Researcher: I'll start with the two sequences. The target is the SseB protein N-terminal domain-containing protein from Nocardia, and the sequence may be just one domain of it.
Target: MTDNTPPPITPALRKAAAERPGGWVYVIDPFFPQDGNVPPYGIEGAWKVDDEGKISGEFQRNAKYRPSPVKLGMPKPGDDIERHLQLAATGYGTEESLTNALRSSDVYIPGDGTAETVIYSDSQGDFVALYTRPEIVPENYRFIERVPFETLLHRLPGDAAVVVNPGTPSSVRIPVAALIQGGPGR
The binder is a minibinder of 66 residues.
Starting binder: VVNVLVSTFEEVLAALDDEAFRPDDYRVVAPYERVGGLPGRWVQRGAMVFWQPYSPEELAELERRR

Backbone model:
Amino acid sequence: MTDNTPPPITPALRKAAAERPGGWVYVIDPFFPQDGNVPPYGIEGAWKVDDEGKISGEFQRNAKYRPSPVKLGMPKPGDDIERHLQLAATGYGTEESLTNALRSSDVYIPGDGTAETVIYSDSQGDFVALYTRPEIVPENYRFIERVPFETLLHRLPGDAAVVVNPGTPSSVRIPVAALIQGGPGR
Amino acid sequence: VVNVLVSTFEEVLAALDDEAFRPDDYRVVAPYERVGGLPGRWVQRGAMVFWQPYSPEELAELERRR
């Protein structure tokens, strides 16, 4: 069942309609600037404008619209990895861009006071938790290691996964196998 | 919210067909989890599984299906 609730008709939309009799006014995702280029997937849909400059008819939805991180209410990203993560999560960016951001970064992993990487398990299998900033590591961890992501990746079993920023709205699970095979040749 | 580049909705659809050679292919793998005070779900895109909030439209649909 598709959503039939049209977006609200705002004073700004009414103003735009008055300037475009017989035309269309578009509802654009809040991710995009009002006066710039908007890719077609950033358009929620359109209202038809009558010859008197009034919004008329039903809202015509864009079936290929992709809600942005802003539209979804995702928190403002706190770092470049989170920015690429949110873009990849919504189809606005690519998995490759996220992988590249990870591979060029230091990350923070919980430790137990030893040199060994702590491996966790859940119903999906074994994984390492990592955090993109030290301040978002849960306070109950007593030890935090800052490590280049590439160094961490080489420590991990091929059948494990990486979980980025677990317990936060900017979270992703990535199989190690996908990172090894999809890497830029490193 | 300003109409900035196209003159008809048909032109929007035509531009999206050019983008359709890069399809947005995901599936829901875990249908509900509240994180950071937001209701959301887990979606798979390729090899990666992301948490993302429900859109306002999806939330409205979930409420109607009750």
Which part of the target does it address?

Modeller: A broad, mostly nonpolar surface with charged spots. It takes in the target strands Trp24 to Ile28 and Ser171 to Pro175, the helical residues Leu85, Ala88, Ala89 and Leu98, and the neighbouring loops. Target residues Arg20, Lys64, Arg66 and Lys71 add positive charge; Glu44 and Glu95 add negative charge. The starting binder lays its last strand, residues 48 to 53, beside target residues Ser171 to Arg173, while its first helix reaches target Tyr26. All structures and binding changes discussed here are a computer model's predictions; nothing has been measured.

Researcher: The first trial combines Leu38Ser, Ser55Thr and Glu57Gln. Does this bring about stronger binding than that of the parent sequence?

Modeller: No; predicted binding roughly matches the parent sequence, which stays in place. In strand 4, Leu38 makes only slight contact with target Gly73, and Ser38 makes none that lasts. In the loop before helix 2, residue 55 shifts from target Pro67 to Leu72. In helix 2, Glu57 has a salt bridge to target Lys71 but sits near the like charge of Glu44; Gln57 keeps only its contact with target Asp3. Losing an attraction and a repulsion together may explain the small net effect.

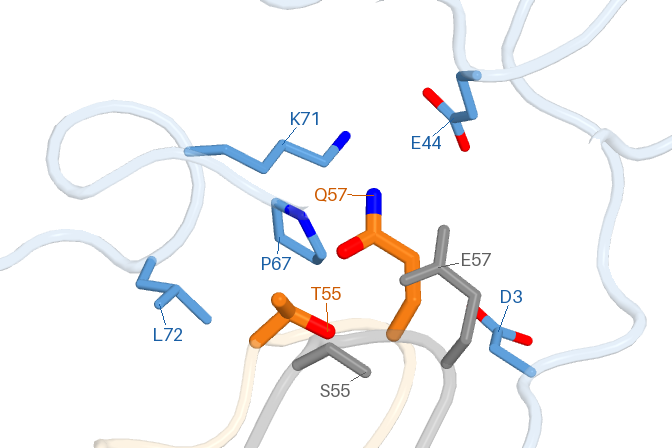
Close-up of Glu57Gln and Ser55Thr near target Asp3, Glu44, Pro67, Lys71 and Leu72, with the old side chain gray, the new one orange and the target's residues blue. The close-ups each come from a single predicted structure, whose polar contacts are dashed; the text counts only contacts that most of the models share.

Researcher: I would appreciate it if you could let me know whether the Arg45Leu + Ala47Leu replacement tends to improve or spoil binding to the target.

Modeller: It tends to spoil it, according to the prediction, so the parent sequence stays. Arg45, in strand 4, hydrogen-bonds through its side chain to the backbone of target Ala89 and rests against Ala89 and Thr90. Leu45 keeps only the Ala89 contact, and a nonpolar side chain cannot replace that hydrogen bond, which probably matters. In the next loop, Leu47 gains contact with target Ala178 and a backbone hydrogen bond to Glu95. Elsewhere, binder Arg22 and Asp24 lose their links to target Arg66.

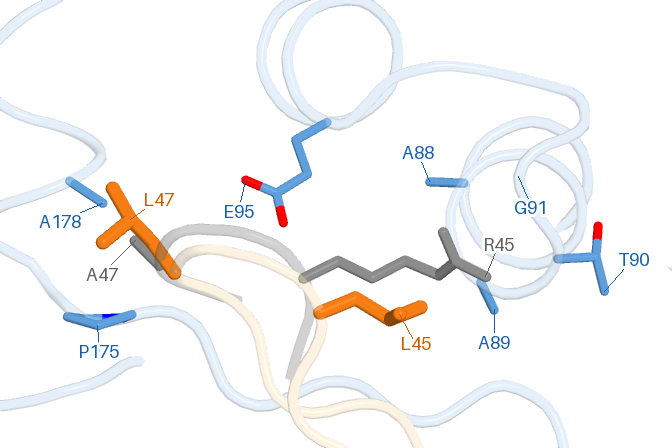
Close-up of Arg45Leu and Ala47Leu, with target Ala88, Ala89, Thr90, Gly91, Glu95, Pro175 and Ala178.

Researcher: How does Arg45Val + Val49Trp + Trp51Leu look for binding?

Modeller: Poor; predicted binding deteriorates badly, and the parent sequence is kept. Before the change, Arg45 holds target Ala89, while Val49 and Trp51, both in strand 5, pair backbone to backbone with target Arg173 and Ser171. Trp51 also covers target Pro169. Afterwards the model cannot settle on a reliable placement for the binder, so there are no new contacts to read. The collapse can't be assigned to any one of the three, though Val45 certainly lacks the charge and reach of arginine.

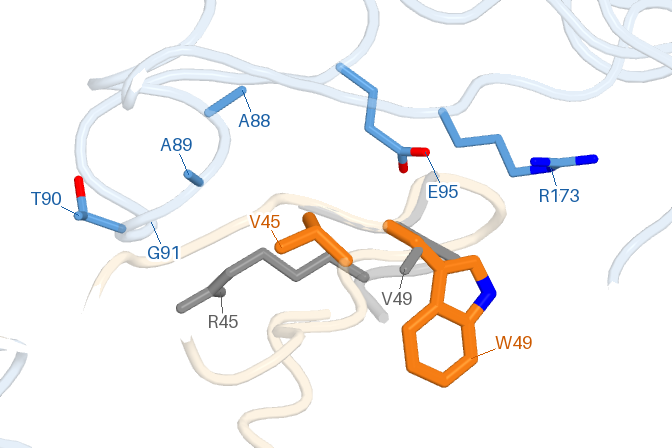
Close-up of Arg45Val and Val49Trp, with target Ala88, Ala89, Thr90, Gly91, Glu95 and Arg173.

Researcher: Does Arg45Met + Glu57Arg + Glu61Met bring about stronger binding than that of the parent sequence?

Modeller: No, binding is predicted to weaken, and the parent sequence stays. Met45 still touches target Ala89 but loses the side-chain hydrogen bond and the contact with Thr90. In helix 2, Arg57 gives up the salt bridge to target Lys71 and now lies against target Arg61, where like charges probably repel. Residue 61, further along that helix, makes only slight contacts near the target's first residues in either form. The links from binder Arg22 and Asp24 to target Arg66 also disappear.

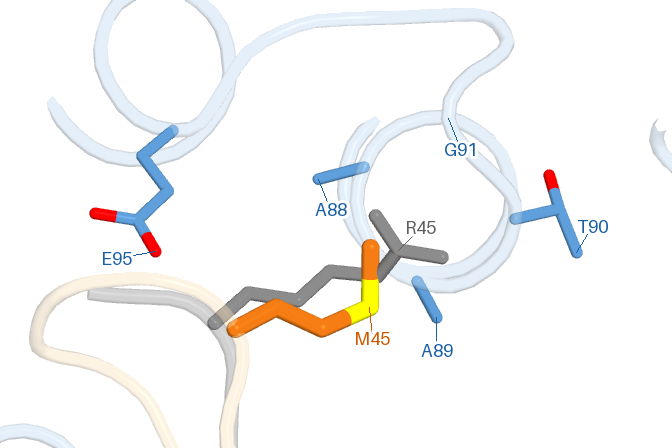
Close-up of Arg45Met, with target Ala88, Ala89, Thr90, Gly91 and Glu95.

Researcher: I would appreciate it if you could let me know whether Leu5Arg + Ala20Glu + Arg45Gln tends to improve or spoil binding.

Modeller: It tends to spoil it, the model predicts, so the parent sequence is unchanged. Gln45 still hydrogen-bonds through its side chain, now to the backbone of target Ala88, but loses contact with Ala89 and Thr90. Being shorter and uncharged, it is probably a weaker stand-in for arginine. Residue 5, in strand 1, goes from no lasting contact to a slight one with target Asn37; residue 20, in a loop, has none before or after. Binder Arg22 and Asp24 again lose target Arg66.

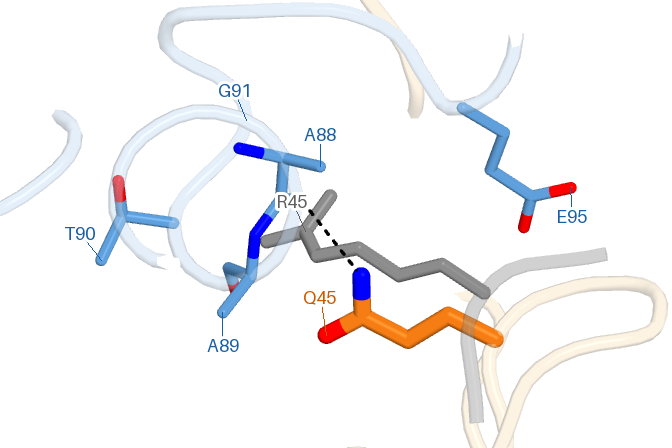
Close-up of Arg45Gln, with target Ala88, Ala89, Thr90, Gly91 and Glu95.

Researcher: How does Val6Asp + Val43Thr + Trp51Phe look for binding?

Modeller: Promising: predicted binding improves, and this triple replacement becomes the new parent sequence. In strand 5, Phe51 keeps everything Trp51 has: contact with target Pro169 and backbone pairing with Ser171. In the loop after strand 1, Val6 leaves target Tyr26, and Asp6 comes lightly near target Arg20, where its opposite charge may help. Residue 43, in strand 4, loses a slight contact with target Ala89. The binder's first residues also gain contacts with target Ile28, Asn37 and Val38, so the credit can't be divided.

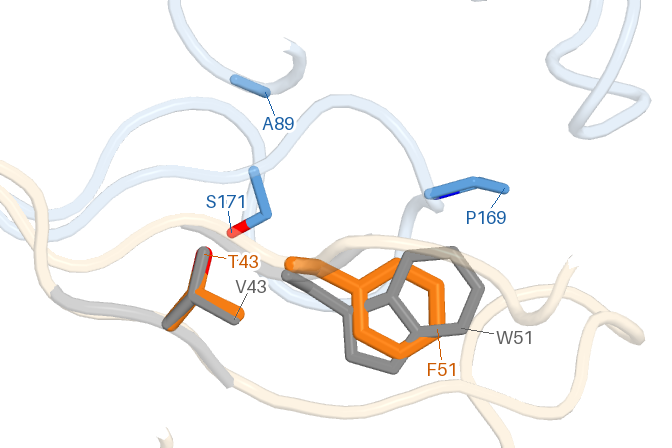
Close-up of Trp51Phe and Val43Thr, with target Ala89, Pro169 and Ser171.

Researcher: From that new parent sequence, does Leu16Tyr + Arg22Leu + Tyr26Phe bring about stronger binding?

Modeller: Yes, stronger binding is predicted, and the trio is carried forward. All three sit in loops. Arg22 has no lasting contact in this parent, whereas Leu22 reaches target Tyr41, Arg66 and Tyr92 and has a backbone hydrogen bond to Arg66. Removing a positive charge beside target Arg66 is a likely benefit. Binder Tyr26 is likewise idle, while Phe26 meets target Ala89, Thr90 and Gly91. Tyr16 keeps target Pro40 but gives up Asn62 and Lys64, so its own share is unclear.

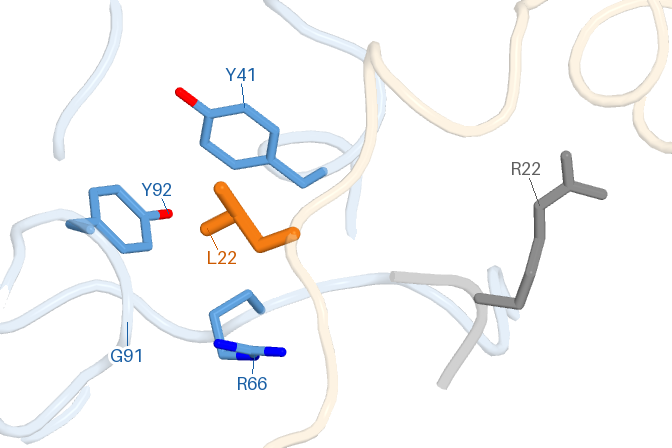
Close-up of Arg22Leu, the old binder laid onto the new pose, with target Tyr41, Arg66, Gly91 and Tyr92.

Researcher: I would appreciate it if you could let me know whether Phe21Met + Arg45Leu + Met48Val tends to improve or spoil binding.

Modeller: It is predicted to spoil it, and by a wide margin; the parent sequence stays. Arg45 now makes a salt bridge with target Glu95 and side-chain hydrogen bonds to the backbone of Ala88 and Gly93. Leu45 merely touches Glu95, and losing that charge pairing is a probable cost. Phe21, in a loop, covers target Pro40 and Lys64; Met21 holds neither. In strand 5, Val48 is smaller than Met48 and drops target Leu98 and Val172. The three losses can't be separated.

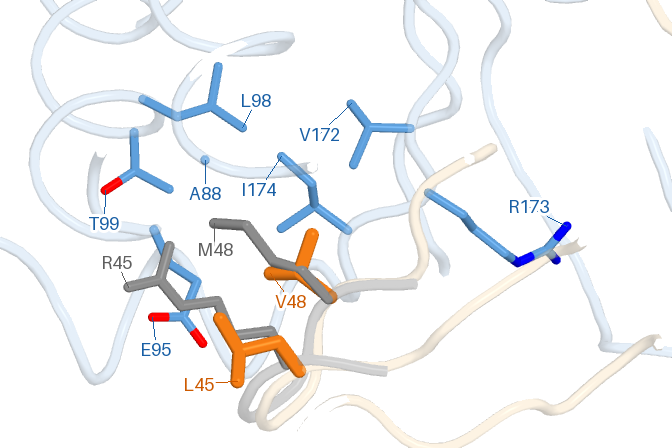
Close-up of Met48Val and Arg45Leu, with target Ala88, Glu95, Leu98, Thr99, Val172, Arg173 and Ile174.

Researcher: How does Phe9Met + Glu58Arg + Glu61Ile look for binding?

Modeller: Poor; binding is predicted to deteriorate, so the parent sequence is kept. In helix 1, Met9 leaves target Ile43, Gly45 and Asn62, but gains Trp24 and a backbone hydrogen bond to target Tyr26. In helix 2, Glu61 hydrogen-bonds to target Thr5, whereas Ile61 only rests against it; the lost polar link may contribute. Residue 58 makes only slight contact in either form. The mixed picture at position 9 doesn't settle its part.

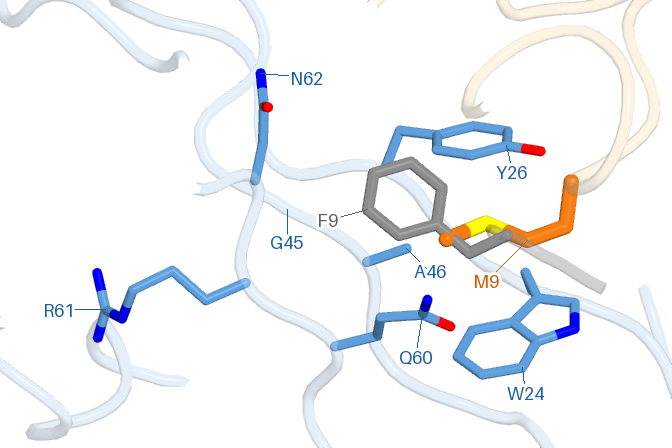
Close-up of Phe9Met, with target Trp24, Tyr26, Gly45, Ala46, Gln60, Arg61 and Asn62.

Researcher: Does Phe26Tyr + Ala47Leu bring about stronger binding than that of the parent sequence?

Modeller: No, predicted binding weakens, and the parent sequence remains. Phe26 touches target Ala89, Thr90 and Gly91; putting tyrosine back removes all three contacts, perhaps because its added polar group suits this spot less well. Leu47 keeps target Pro175 and adds Ala178, yet that gain doesn't rescue the pair. Binder Phe9 also loses target Ile43, Gly45 and Asn62.

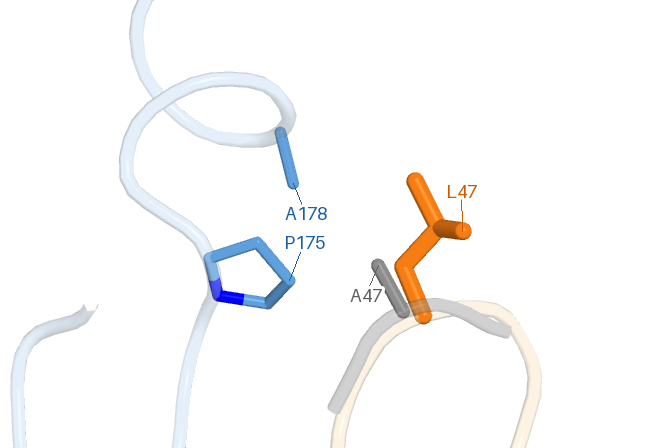
Close-up of Ala47Leu, with target Pro175 and Ala178.

Researcher: I would appreciate it if you could let me know whether Ser7Glu + Phe9Leu tends to improve or spoil binding.

Modeller: It tends to improve it, by the model's reckoning, and the pair enters the parent sequence. In the loop before helix 1, Ser7 makes slight contact with target Trp24; Glu7 has a backbone hydrogen bond to target Tyr26. In the helix, Leu9 gives up target Ile43, Gly45 and Ala46 but keeps Tyr26, Gln60 and Asn62, adding Arg61 and its own backbone hydrogen bond to Tyr26. Binder Asn3 now pairs with Tyr26 too, and Val2 reaches target Leu13 and Ala16. These gains may outweigh the smaller side chain's losses.

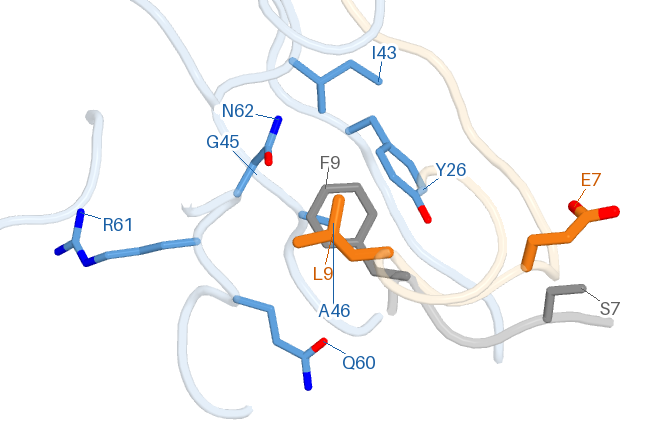
Close-up of Phe9Leu and Ser7Glu, with target Tyr26, Ile43, Gly45, Ala46, Gln60, Arg61 and Asn62.

Researcher: How does Leu5Phe + Leu9Tyr + Asp18Glu look for binding?

Modeller: Poor; the predicted binding deteriorates, and the parent sequence stays. Tyr9 regains target Gly45 and Ala46, adds Trp24, and hydrogen-bonds through its side chain to the backbone of Asn62. Glu18, in a loop, forms a salt bridge with target Lys64. Against that, residue 5 in strand 1 loses its backbone pairing with target Trp24, and Asn3 loses its pairing with Tyr26. Those lost hydrogen bonds may outweigh the added contacts.

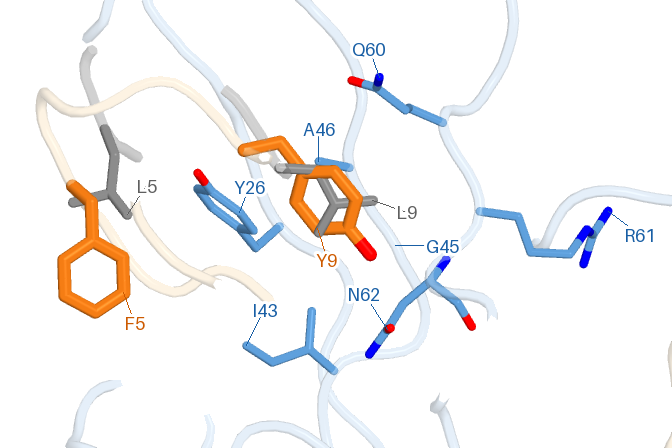
Close-up of Leu9Tyr and Leu5Phe, with target Tyr26, Ile43, Gly45, Ala46, Gln60, Arg61 and Asn62.

Researcher: Does Val2Ala + Val49Tyr bring about stronger binding than that of the parent sequence?

Modeller: No; predicted binding is about level with the parent sequence, which is kept. In strand 1, Val2 covers target Leu13 and Ala16, while the smaller Ala2 makes only slight contact with Asp35. In strand 5, Tyr49 retains the backbone pairing with target Arg173, which may help explain why the change is tolerated. Binder Trp42 loses target Ser171. One effect could be hiding another.

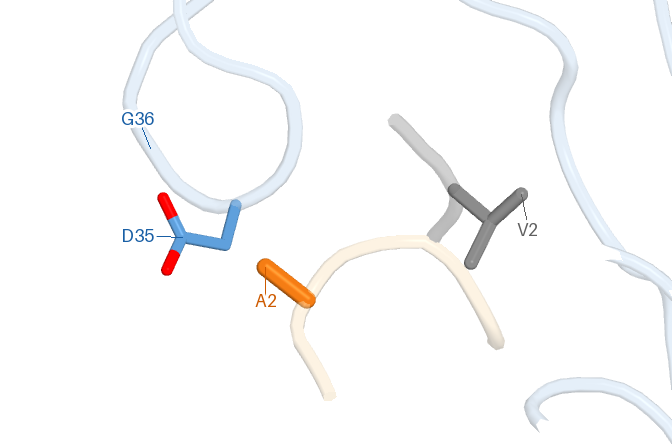
Close-up of Val2Ala, the old binder laid onto the new pose, with target Asp35 and Gly36.

Researcher: I would appreciate it if you could let me know whether Val1Leu + Val35Ile + Pro53Asp tends to improve or spoil binding.

Modeller: It tends to spoil it, and the predicted loss is large; the parent sequence stays. At the end of strand 5, Pro53 rests against target Leu72 and Met74. Asp53 abandons both for Pro169, and a charged residue is probably a poor match for this nonpolar area. Ile35, in strand 3, loses target Thr168 and touches Gly167 only slightly. Leu1 keeps Pro33 and Gln34 and gains backbone pairing with target Ile28, so its contacts show no clear harm.

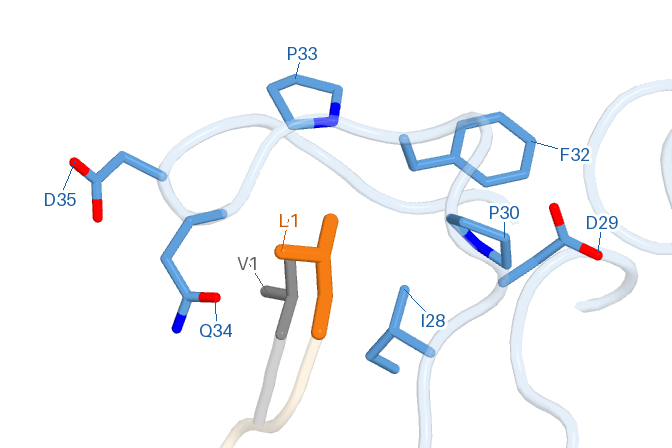
Close-up of Val1Leu, with target Ile28, Asp29, Pro30, Phe32, Pro33, Gln34 and Asp35.

Researcher: How does Glu7Gln + Tyr16Leu + Phe50Ile look for binding?

Modeller: Very poor; a large loss of binding is predicted, and the parent sequence is kept. Phe50, in strand 5, spans target Leu85, Ala88, Ala89, Leu98 and Val172. Ile50 loses Leu98, and its smaller, non-aromatic side chain probably covers this nonpolar patch less well. Gln7 loses the backbone hydrogen bond to target Tyr26. Leu16 actually gains Asn62 and a backbone hydrogen bond to Lys64, so contact number alone doesn't explain the result.

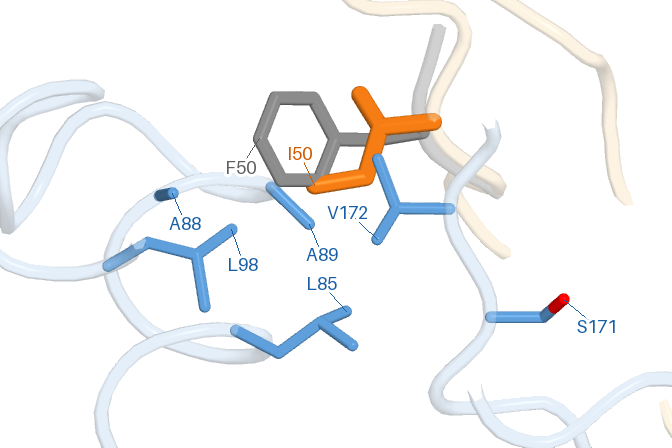
Close-up of Phe50Ile, with target Leu85, Ala88, Ala89, Leu98, Ser171 and Val172.

Researcher: Does Leu22Arg + Val49Thr + Pro56Ala bring about stronger binding than that of the parent sequence?

Modeller: No, binding is predicted to weaken, so the parent sequence stays. Arg22 keeps all of Leu22's contacts and adds side-chain hydrogen bonds to target Tyr41 and to the backbone of Gly91 and Tyr92. Even so, its positive charge again faces target Arg66, a plausible penalty. Thr49 preserves the pairing with target Arg173. At the start of helix 2, Ala56 loses Pro56's contact with target Lys71.

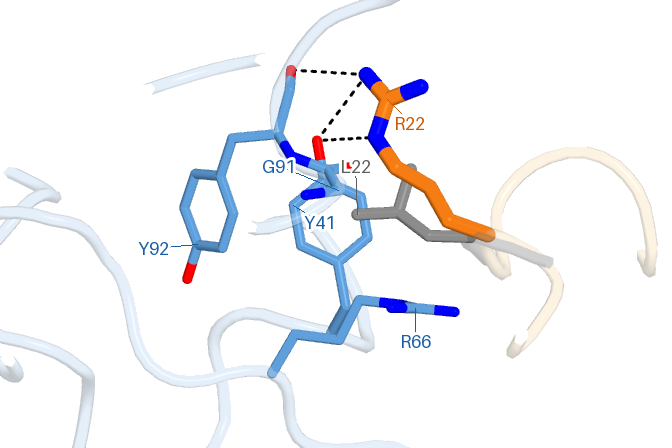
Close-up of Leu22Arg, with target Tyr41, Arg66, Gly91 and Tyr92.

Researcher: I would appreciate it if you could let me know whether Glu7Gln + Ala20Ser + Phe51Val tends to improve or spoil binding.

Modeller: It is predicted to spoil it, and the parent sequence stands. The edited positions keep their listed contacts: Gln7 with target Tyr26, Ser20 with Pro40, and Val51 with Pro169 and Ser171. Those contacts therefore don't explain the drop. Valine is smaller than phenylalanine and not aromatic, which may matter at Pro169. Elsewhere, Leu22 loses its backbone hydrogen bond to target Arg66, and Trp42 loses Ser171.

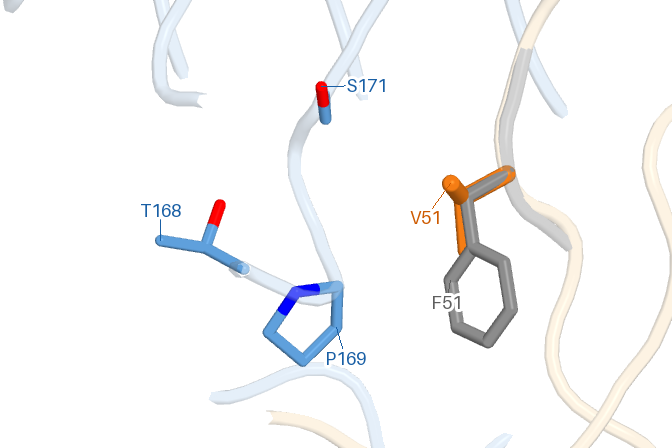
Close-up of Phe51Val, with target Thr168, Pro169 and Ser171.

Researcher: Which sequence is the overall best, then?

Modeller: The one carrying Val6Asp, Val43Thr, Trp51Phe, Leu16Tyr, Arg22Leu, Tyr26Phe, Ser7Glu and Phe9Leu. It is predicted to bind far better than the starting binder, with a confidently modelled interface.
Final binder: VVNVLDETLEEVLAAYDDEAFLPDDFRVVAPYERVGGLPGRWTQRGAMVFFQPYSPEELAELERRR

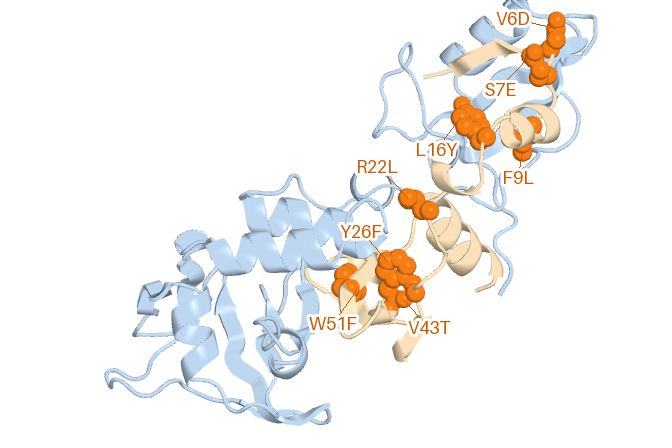
The whole final complex, with the target pale blue, the binder pale orange and the side chains that differ from the start shown as orange spheres.

Researcher: What does this target want from a binder?

Modeller: The predictions favor arginine at binder position 45, able to reach target Glu95 and the nearby backbone. Leucine, valine, methionine and glutamine there all appear in weaker designs, though always with other replacements. They also favor an aromatic strand 5: Phe50 against target Leu85, Ala88, Ala89 and Leu98, and Phe51 against Pro169. Met48 and Pro53 suit the nonpolar surface beside them, so shrinking the first or charging the second looks risky.

At position 22, a nonpolar leucine is preferred beside target Arg66; arginine fares worse there despite making more contacts. Phe26 looks better than tyrosine against target Ala89 to Gly91. Leu9 belongs to the best design, while methionine and tyrosine there come in weaker ones. Near target Tyr26, the backbone hydrogen bonds of strand 1 and the following loop seem worth protecting. In helix 2, Glu57 suits target Lys71: glutamine is tolerated in its group, but arginine brings like charges together.

The main things to avoid are positive charge near target Arg66 or Arg61, smaller side chains in strand 5, and judging a design by its number of contacts. Since every trial combines replacements, these are leanings for each position, not isolated effects.